The target is the LexA repressor DNA-binding domain-containing protein from Bacteria candidate phyla.

Target sequence: MAERSTRRQKELLDFVDAFIKEHGYGPSYREIMSGLGYKSVSTVAIHIDGLIAKGYVRKRDNSARSLEVVSSQYTASEPVKSVDPAKEKWLVDAVEERFGRYRSAPSSQLLDELYVLIGALKVLGFESAYDAMRIKLAREMK

Starting binder sequence: QSDEEREEFREFRRILKERFRKREDEKIARLAAKIFELWPEGDRDELFAAVEEFVEAAEEAKQ

Structure prediction before any mutation:
């Protein structure tokens, strides 16, 4: 097992998760730099790229606010049978696809589907993904 | 905290139920209900299969 990625990586994960829970979206690299005392945005990017490569963090698109903590890596604890990144990815992709369609052409039907699929994230134990998508849904309804 | 998390999901489920109340005879509403009826007792594979069935039905309804 990895030499437990560094305390730095844990601090980074904790910061990103807390920021999302507080604000409803992911922090920018500059916000991470300021919050954790990194010396440059480039250093933040290197560490984020490392977390993405290890599967702890992902970006949904190229926007500054698209950082997300992968729930199966961050919240998992024994004895949960839900450690299945392929199933989580499939469901998260289905939610994101519907958010995209909703932004282009809002509809009541798409909202219904979003509610069900986001609830399914919770039911299946993908807690961090549920938290992120629920907050995103609330923002879309304003 | 876990009490706060349970309250948030309970509210989410209440909104979800209200949105499907008008459609209770639709296949989509029945499939959605199935997902949440299986939790927390259902096997994870059963739960995921129910979600897959819902997604398939939702895509079918667009045709």
């Amino acid at each position: 097992m990895a030499e437990r990625s560094t305390r730095r990586q844990k601090e980074l994960l904790d910061f990103v998760d807390a920021f999302i829970k507080e604000h409803g979206y992911g922090p920018s690299y500059r916000e991470i730099m300021s919050g954790l005392g990194y010396k440059s945005v480039s250093t933040v990017a290197i560490h984020i790229d490392g977390l993405i490569a290890k599967g702890y963090v992902r970006k949904r698109d190229n926007s500054a606010r698209s950082l997300e903590v992968v729930s199966s890596q961050y919240t998992a604890s024994e004895p949960v049978k839900s450690v299945d990144p392929a199933k989580e990815k499939w469901l998260v992709d289905a939610v994101e696809e519907r958010f995209g369609r909703y932004r282009s052409a809002p509809s009541s039907q798409l909202l219904d589907e979003l509610y069900v699929l986001i609830g399914a994230l919770k039911v299946l134990g993908f807690e961090s993904a549920y938290d992120a998508m629920r907050i995103k849904l609330a923002r879309e309804m304003k | 905290q876990s009490d706060e998390e349970r309250e948030e999901f309970r509210e989410f489920r209440r909104i979800l139920k209200e949105r499907f109340r008008k459609r209770e005879d639709e296949k989509i509403a029945r499939l959605a209900a199935k997902i949440f009826e299986l939790w927390p007792e259902g096997d994870r594979d059963e739960l995921f299969a129910a979600v897959e069935e819902f997604v398939e039905a939702a895509e079918e309804a667009k045709q």

Every structure and binding effect described here was computed rather than measured, so even the plausible ones remain predictions.

The first candidate was R44L, in the binder's third helix, where arginine had rested against target L124 and hydrogen-bonded to its backbone. Predicted affinity increased, making this the incumbent. Leucine kept the packing without the hydrogen bond, perhaps because a nonpolar side chain better suited that neighbor. Elsewhere, binder E8 gained contacts with target Y130 and R134.

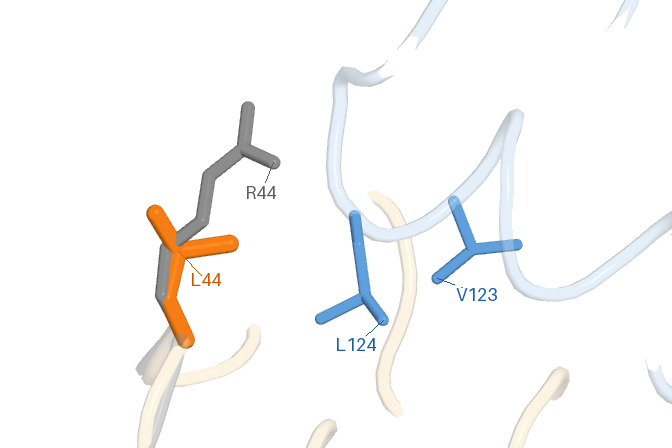
R44L beside target V123 and L124, with the old side chain in gray, the new one in orange and target residues in blue. Dashes in these pictures mark polar contacts in a single prediction; some don't hold up in repeat predictions, and the text doesn't count them.

E4Y/F36L/L44V changed one residue in each helix. E4 had no steady target contact, F36 lay against target V116, G119 and V123, and L44 met target L124. The result was a large predicted loss. V44 still reached L124, but neither Y4 nor L36 held a contact, the binder shifted, and its E8 contacts disappeared. Losing the phenyl ring was a plausible cause, though not separable from the other substitutions.

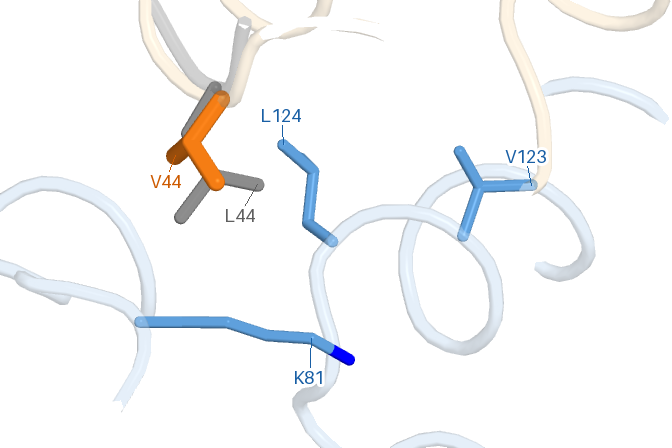
L44V with target K81, V123 and L124.

I15Y replaced a first-helix isoleucine that leaned on target Y115. It was predicted to weaken binding. Tyrosine touched the same residue, while binder W39 and P40 picked up target R7 and binder E8 let go of Y130 and R134. The bulkier ring may have disturbed how the helix sat.

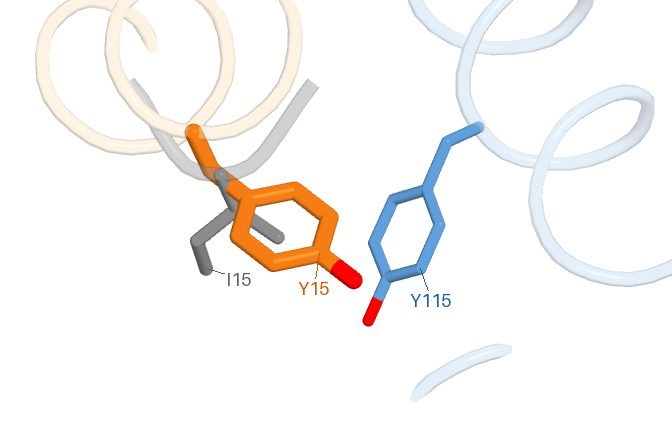
I15Y next to target Y115.

E4Q/R19M/L47I combined substitutions at the noncontacting E4, at L47, which grazed target V123 and L124, and at R19. That first-helix arginine hydrogen-bonded to target S108, lay along L111, D112 and Y115, and formed a salt bridge with D112. Predicted binding was weaker. I47 settled against V123 and L124, but M19 kept only packing with D112 and Y115, and some binder contacts with target Y130 and R134 vanished. Methionine's lack of charge offered one possible explanation.

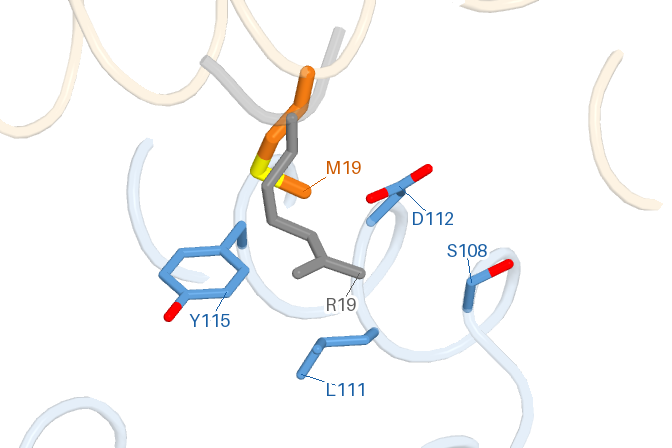
R19M among target S108, L111, D112 and Y115.

R19E alone reversed the charge of the residue paired with target D112. Predicted affinity decreased. Glutamate kept none of arginine's contacts and put a negative charge near D112, so repulsion had probably replaced attraction. The binder also moved, and its E8 lost hold of the target.

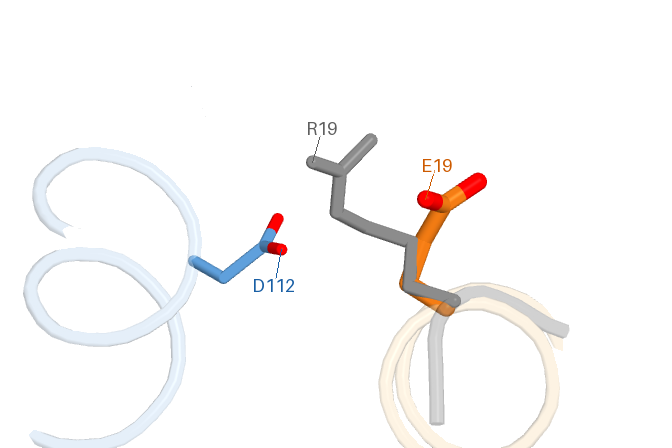
R19E near target D112.

E8G/R19Q/A58L altered the same arginine, the third-helix alanine touching target E113, and E8, which had a hydrogen bond to target Y130 and a salt bridge to R134. Together they were predicted to be harmful. L58 still met E113, but G8 made no steady contact and Q19 only brushed D112. The binder shifted, and its R23 lost a salt bridge to D112 as well. Removing several charge pairs probably mattered, although no single substitution could be blamed.

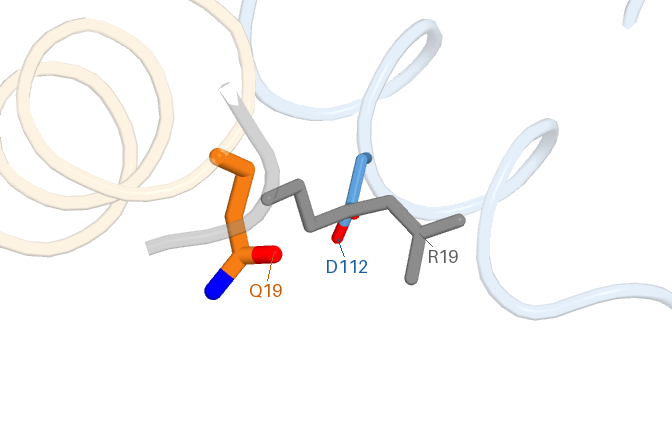
R19Q beside target D112.

F36V/W39M/F48W exchanged three aromatic residues: F36 over target V116, G119 and V123, the loop residue W39 on V123, and third-helix F48 against K87, W90 and L124. Predicted binding was much weaker. M39 touched G119 and V123, and W48 added target L91 to its neighbors, but V36 no longer held any contact and binder E8 disengaged. Suspicion again fell on position 36, without proof.

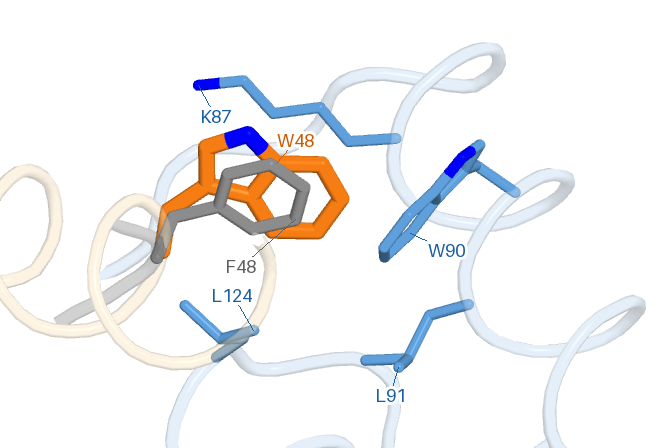
F48W among target K87, W90, L91 and L124.

V55L enlarged a third-helix valine nestled against target W90 and L117. This one extra carbon brought a large predicted loss. Leucine kept both partners, and the only contact lost was between binder V51 and target A120. The contacts explained little, though a space too tight for leucine would fit the result.

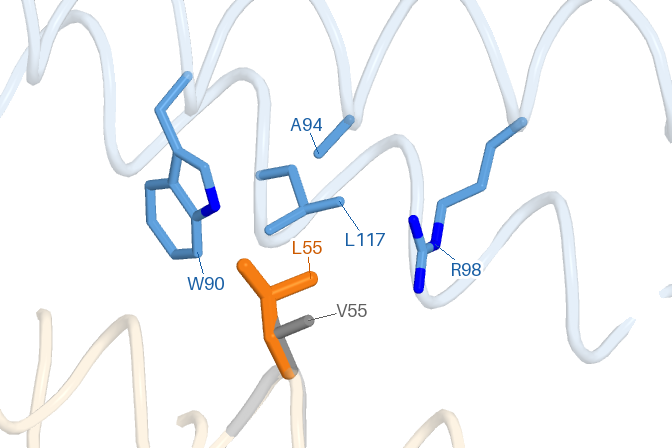
V55L with target W90, A94, R98 and L117.

R19H substituted histidine for the arginine that linked target S108 and D112. Predicted affinity decreased sharply. Histidine hydrogen-bonded to D112 and touched Y115, but the salt bridge, the S108 bonds and binder E8's contacts were gone. As with the other replacements, the site seemed to need arginine's reach and positive charge. The contacts did not reveal why histidine fared worse than glutamate.

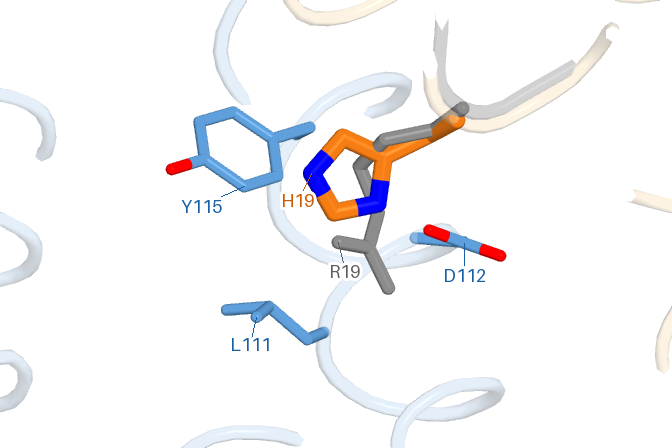
R19H near target L111, D112 and Y115.

F36M changed only the second-helix ring covering target V116, G119 and V123. It was predicted to weaken binding greatly. Methionine found no steady partner, and binder E8 came loose, although binder W39 and L47 gained contacts nearby. Leucine, valine and methionine had now all failed to maintain contact here, suggesting that a broad ring was needed to reach the surface around the glycine.

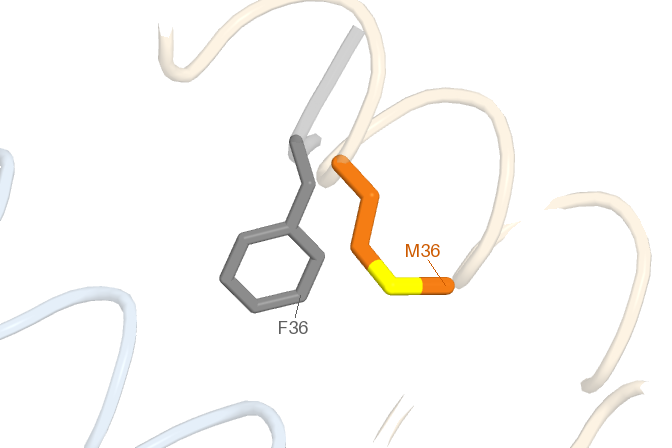
F36M, with no target residue close enough to be drawn.

E4T/F12Y/F48L involved the noncontacting E4, first-helix F12 against target Y115, I118, G119 and R134, and F48 against K87, W90 and L124. The combination gave a predicted loss. Y12 hydrogen-bonded to the backbone of Y115 but lost its other partners, L48 no longer reached W90, and the binder shifted, releasing its E8 contacts. Reduced packing at either aromatic site could have been responsible.

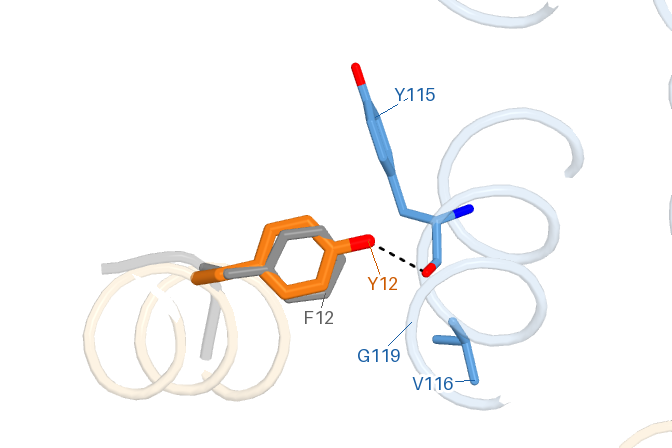
F12Y with target Y115, V116 and G119.

F20L shortened a first-helix residue that pressed on target D112 and V116. Predicted binding was stronger, and this candidate became the incumbent. Leucine only skimmed V116, and binder K62 lost a salt bridge to target E113, so the contacts did not account for the gain. Possibly the ring had been an awkward neighbor for the charged D112.

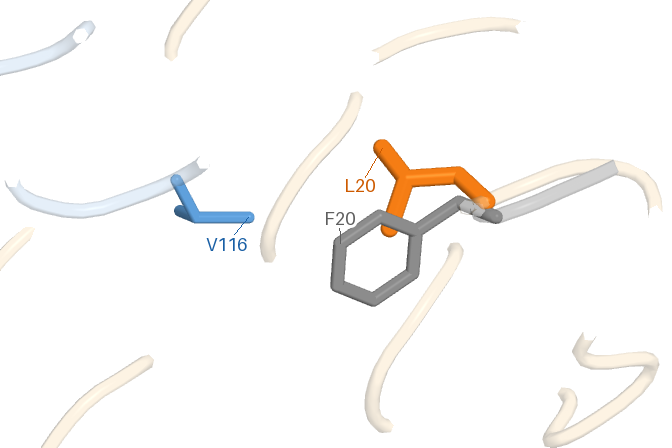
F20L beside target V116.

F12W enlarged the ring that, in the new incumbent, touched target Y115, I118, G119, Y130 and R134. Predicted affinity was essentially unchanged, and the substitution was not kept. Tryptophan retained all those neighbors, reached target L137 and hydrogen-bonded to the backbone of Y115. The site apparently had room for it, but the added contacts brought no advantage.

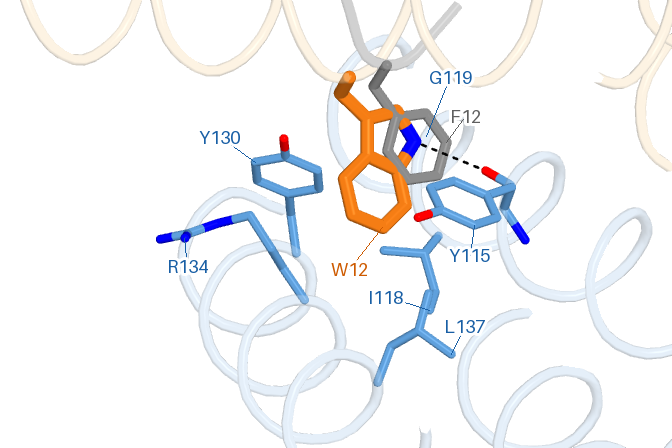
F12W among target Y115, I118, G119, Y130, R134 and L137.

Q1S/F48W/E52R changed the binder's first residue, which had no steady contact, along with F48 on target K87, W90 and L124, and E52 on W90. A predicted gain made it the incumbent. S1 stayed clear of the target, while W48 and R52 kept their predecessors' partners. A wider ring might cover W90 better, and arginine can interact favorably with an aromatic face, but neither substitution was isolated. W48 had also appeared in a much poorer candidate, alongside F36V and W39M.

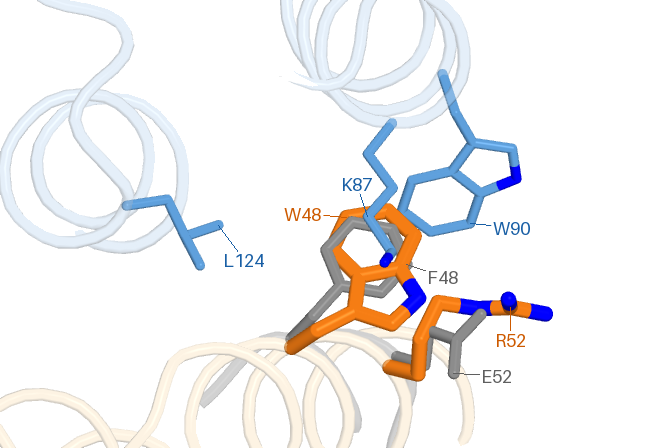
F48W and E52R with target K87, W90 and L124.

F12W was then tried on this incumbent, where the phenylalanine still sat between target Y115, I118, G119, Y130 and R134. It was predicted to be harmless but no improvement, so F12 stayed. The backbone hydrogen bond and L137 contact reappeared, and binder L47 gained contact with target V123. Either ring seemed to fill the site adequately.

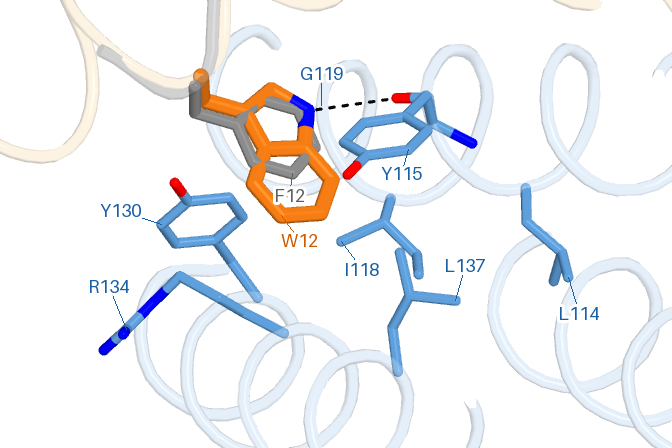
F12W surrounded by target L114, Y115, I118, G119, Y130, R134 and L137.

F9L/E59D/K62R altered both ends of the binder. First-helix F9 touched target K122, V123 and Y130. In the third helix, E59 formed salt bridges with target R98 and R101 despite lying near E97, and K62 rested on R101. Predicted affinity decreased substantially. L9 retained only K122, D59 paired only with R98, and binder E8 lost Y130. R62 gained a salt bridge to target E113 but sat near the like charges of R98 and R101. Lost packing, shorter reach and repulsion could each have contributed.

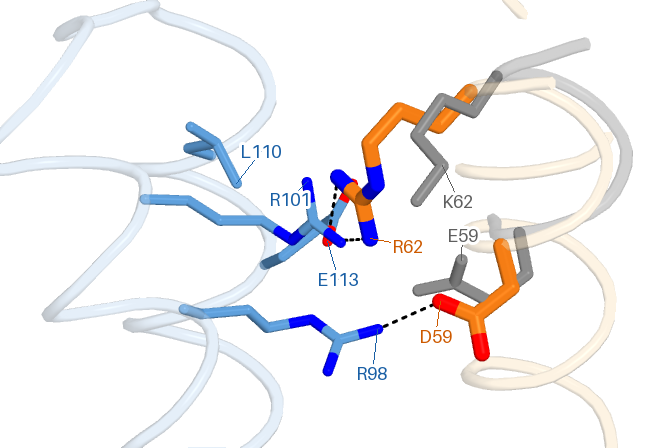
E59D and K62R with target R98, R101, L110 and E113.

The best design overall carried Q1S/F20L/R44L/F48W/E52R. Its predicted binding was much stronger than that of the starting binder, and its interface was modelled with confidence.

Final binder sequence: SSDEEREEFREFRRILKERLRKREDEKIARLAAKIFELWPEGDLDELWAAVREFVEAAEEAKQ

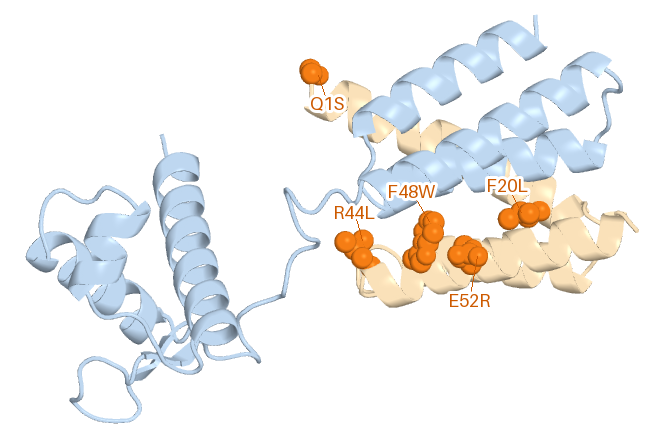
The final complex, with the target in pale blue, the binder in pale orange and the side chains that differ from the start as orange spheres.

Against this target, the predictions favor aromatic coverage of the helical surface from Y115 to L124. On the binder, that means phenylalanine at 36, phenylalanine or tryptophan at 12, and probably keeping F9 and W39. Around target W90, they favor a compact valine at binder position 55 and, on evidence from combined substitutions, tryptophan at 48 with arginine at 52. Leucine is preferred to the original residue at binder positions 20 and 44.

The predictions also favor well-placed charges around that core, above all binder R19 reaching target S108 and D112. Binder E8 against target Y130 and R134 looks worth preserving, since many poorer candidates lost those contacts, as does binder E59 between target R98 and R101, though neither was changed alone. The substitutions to avoid are those that remove the ring at 36, replace the arginine at 19, or add bulk at 15 or 55.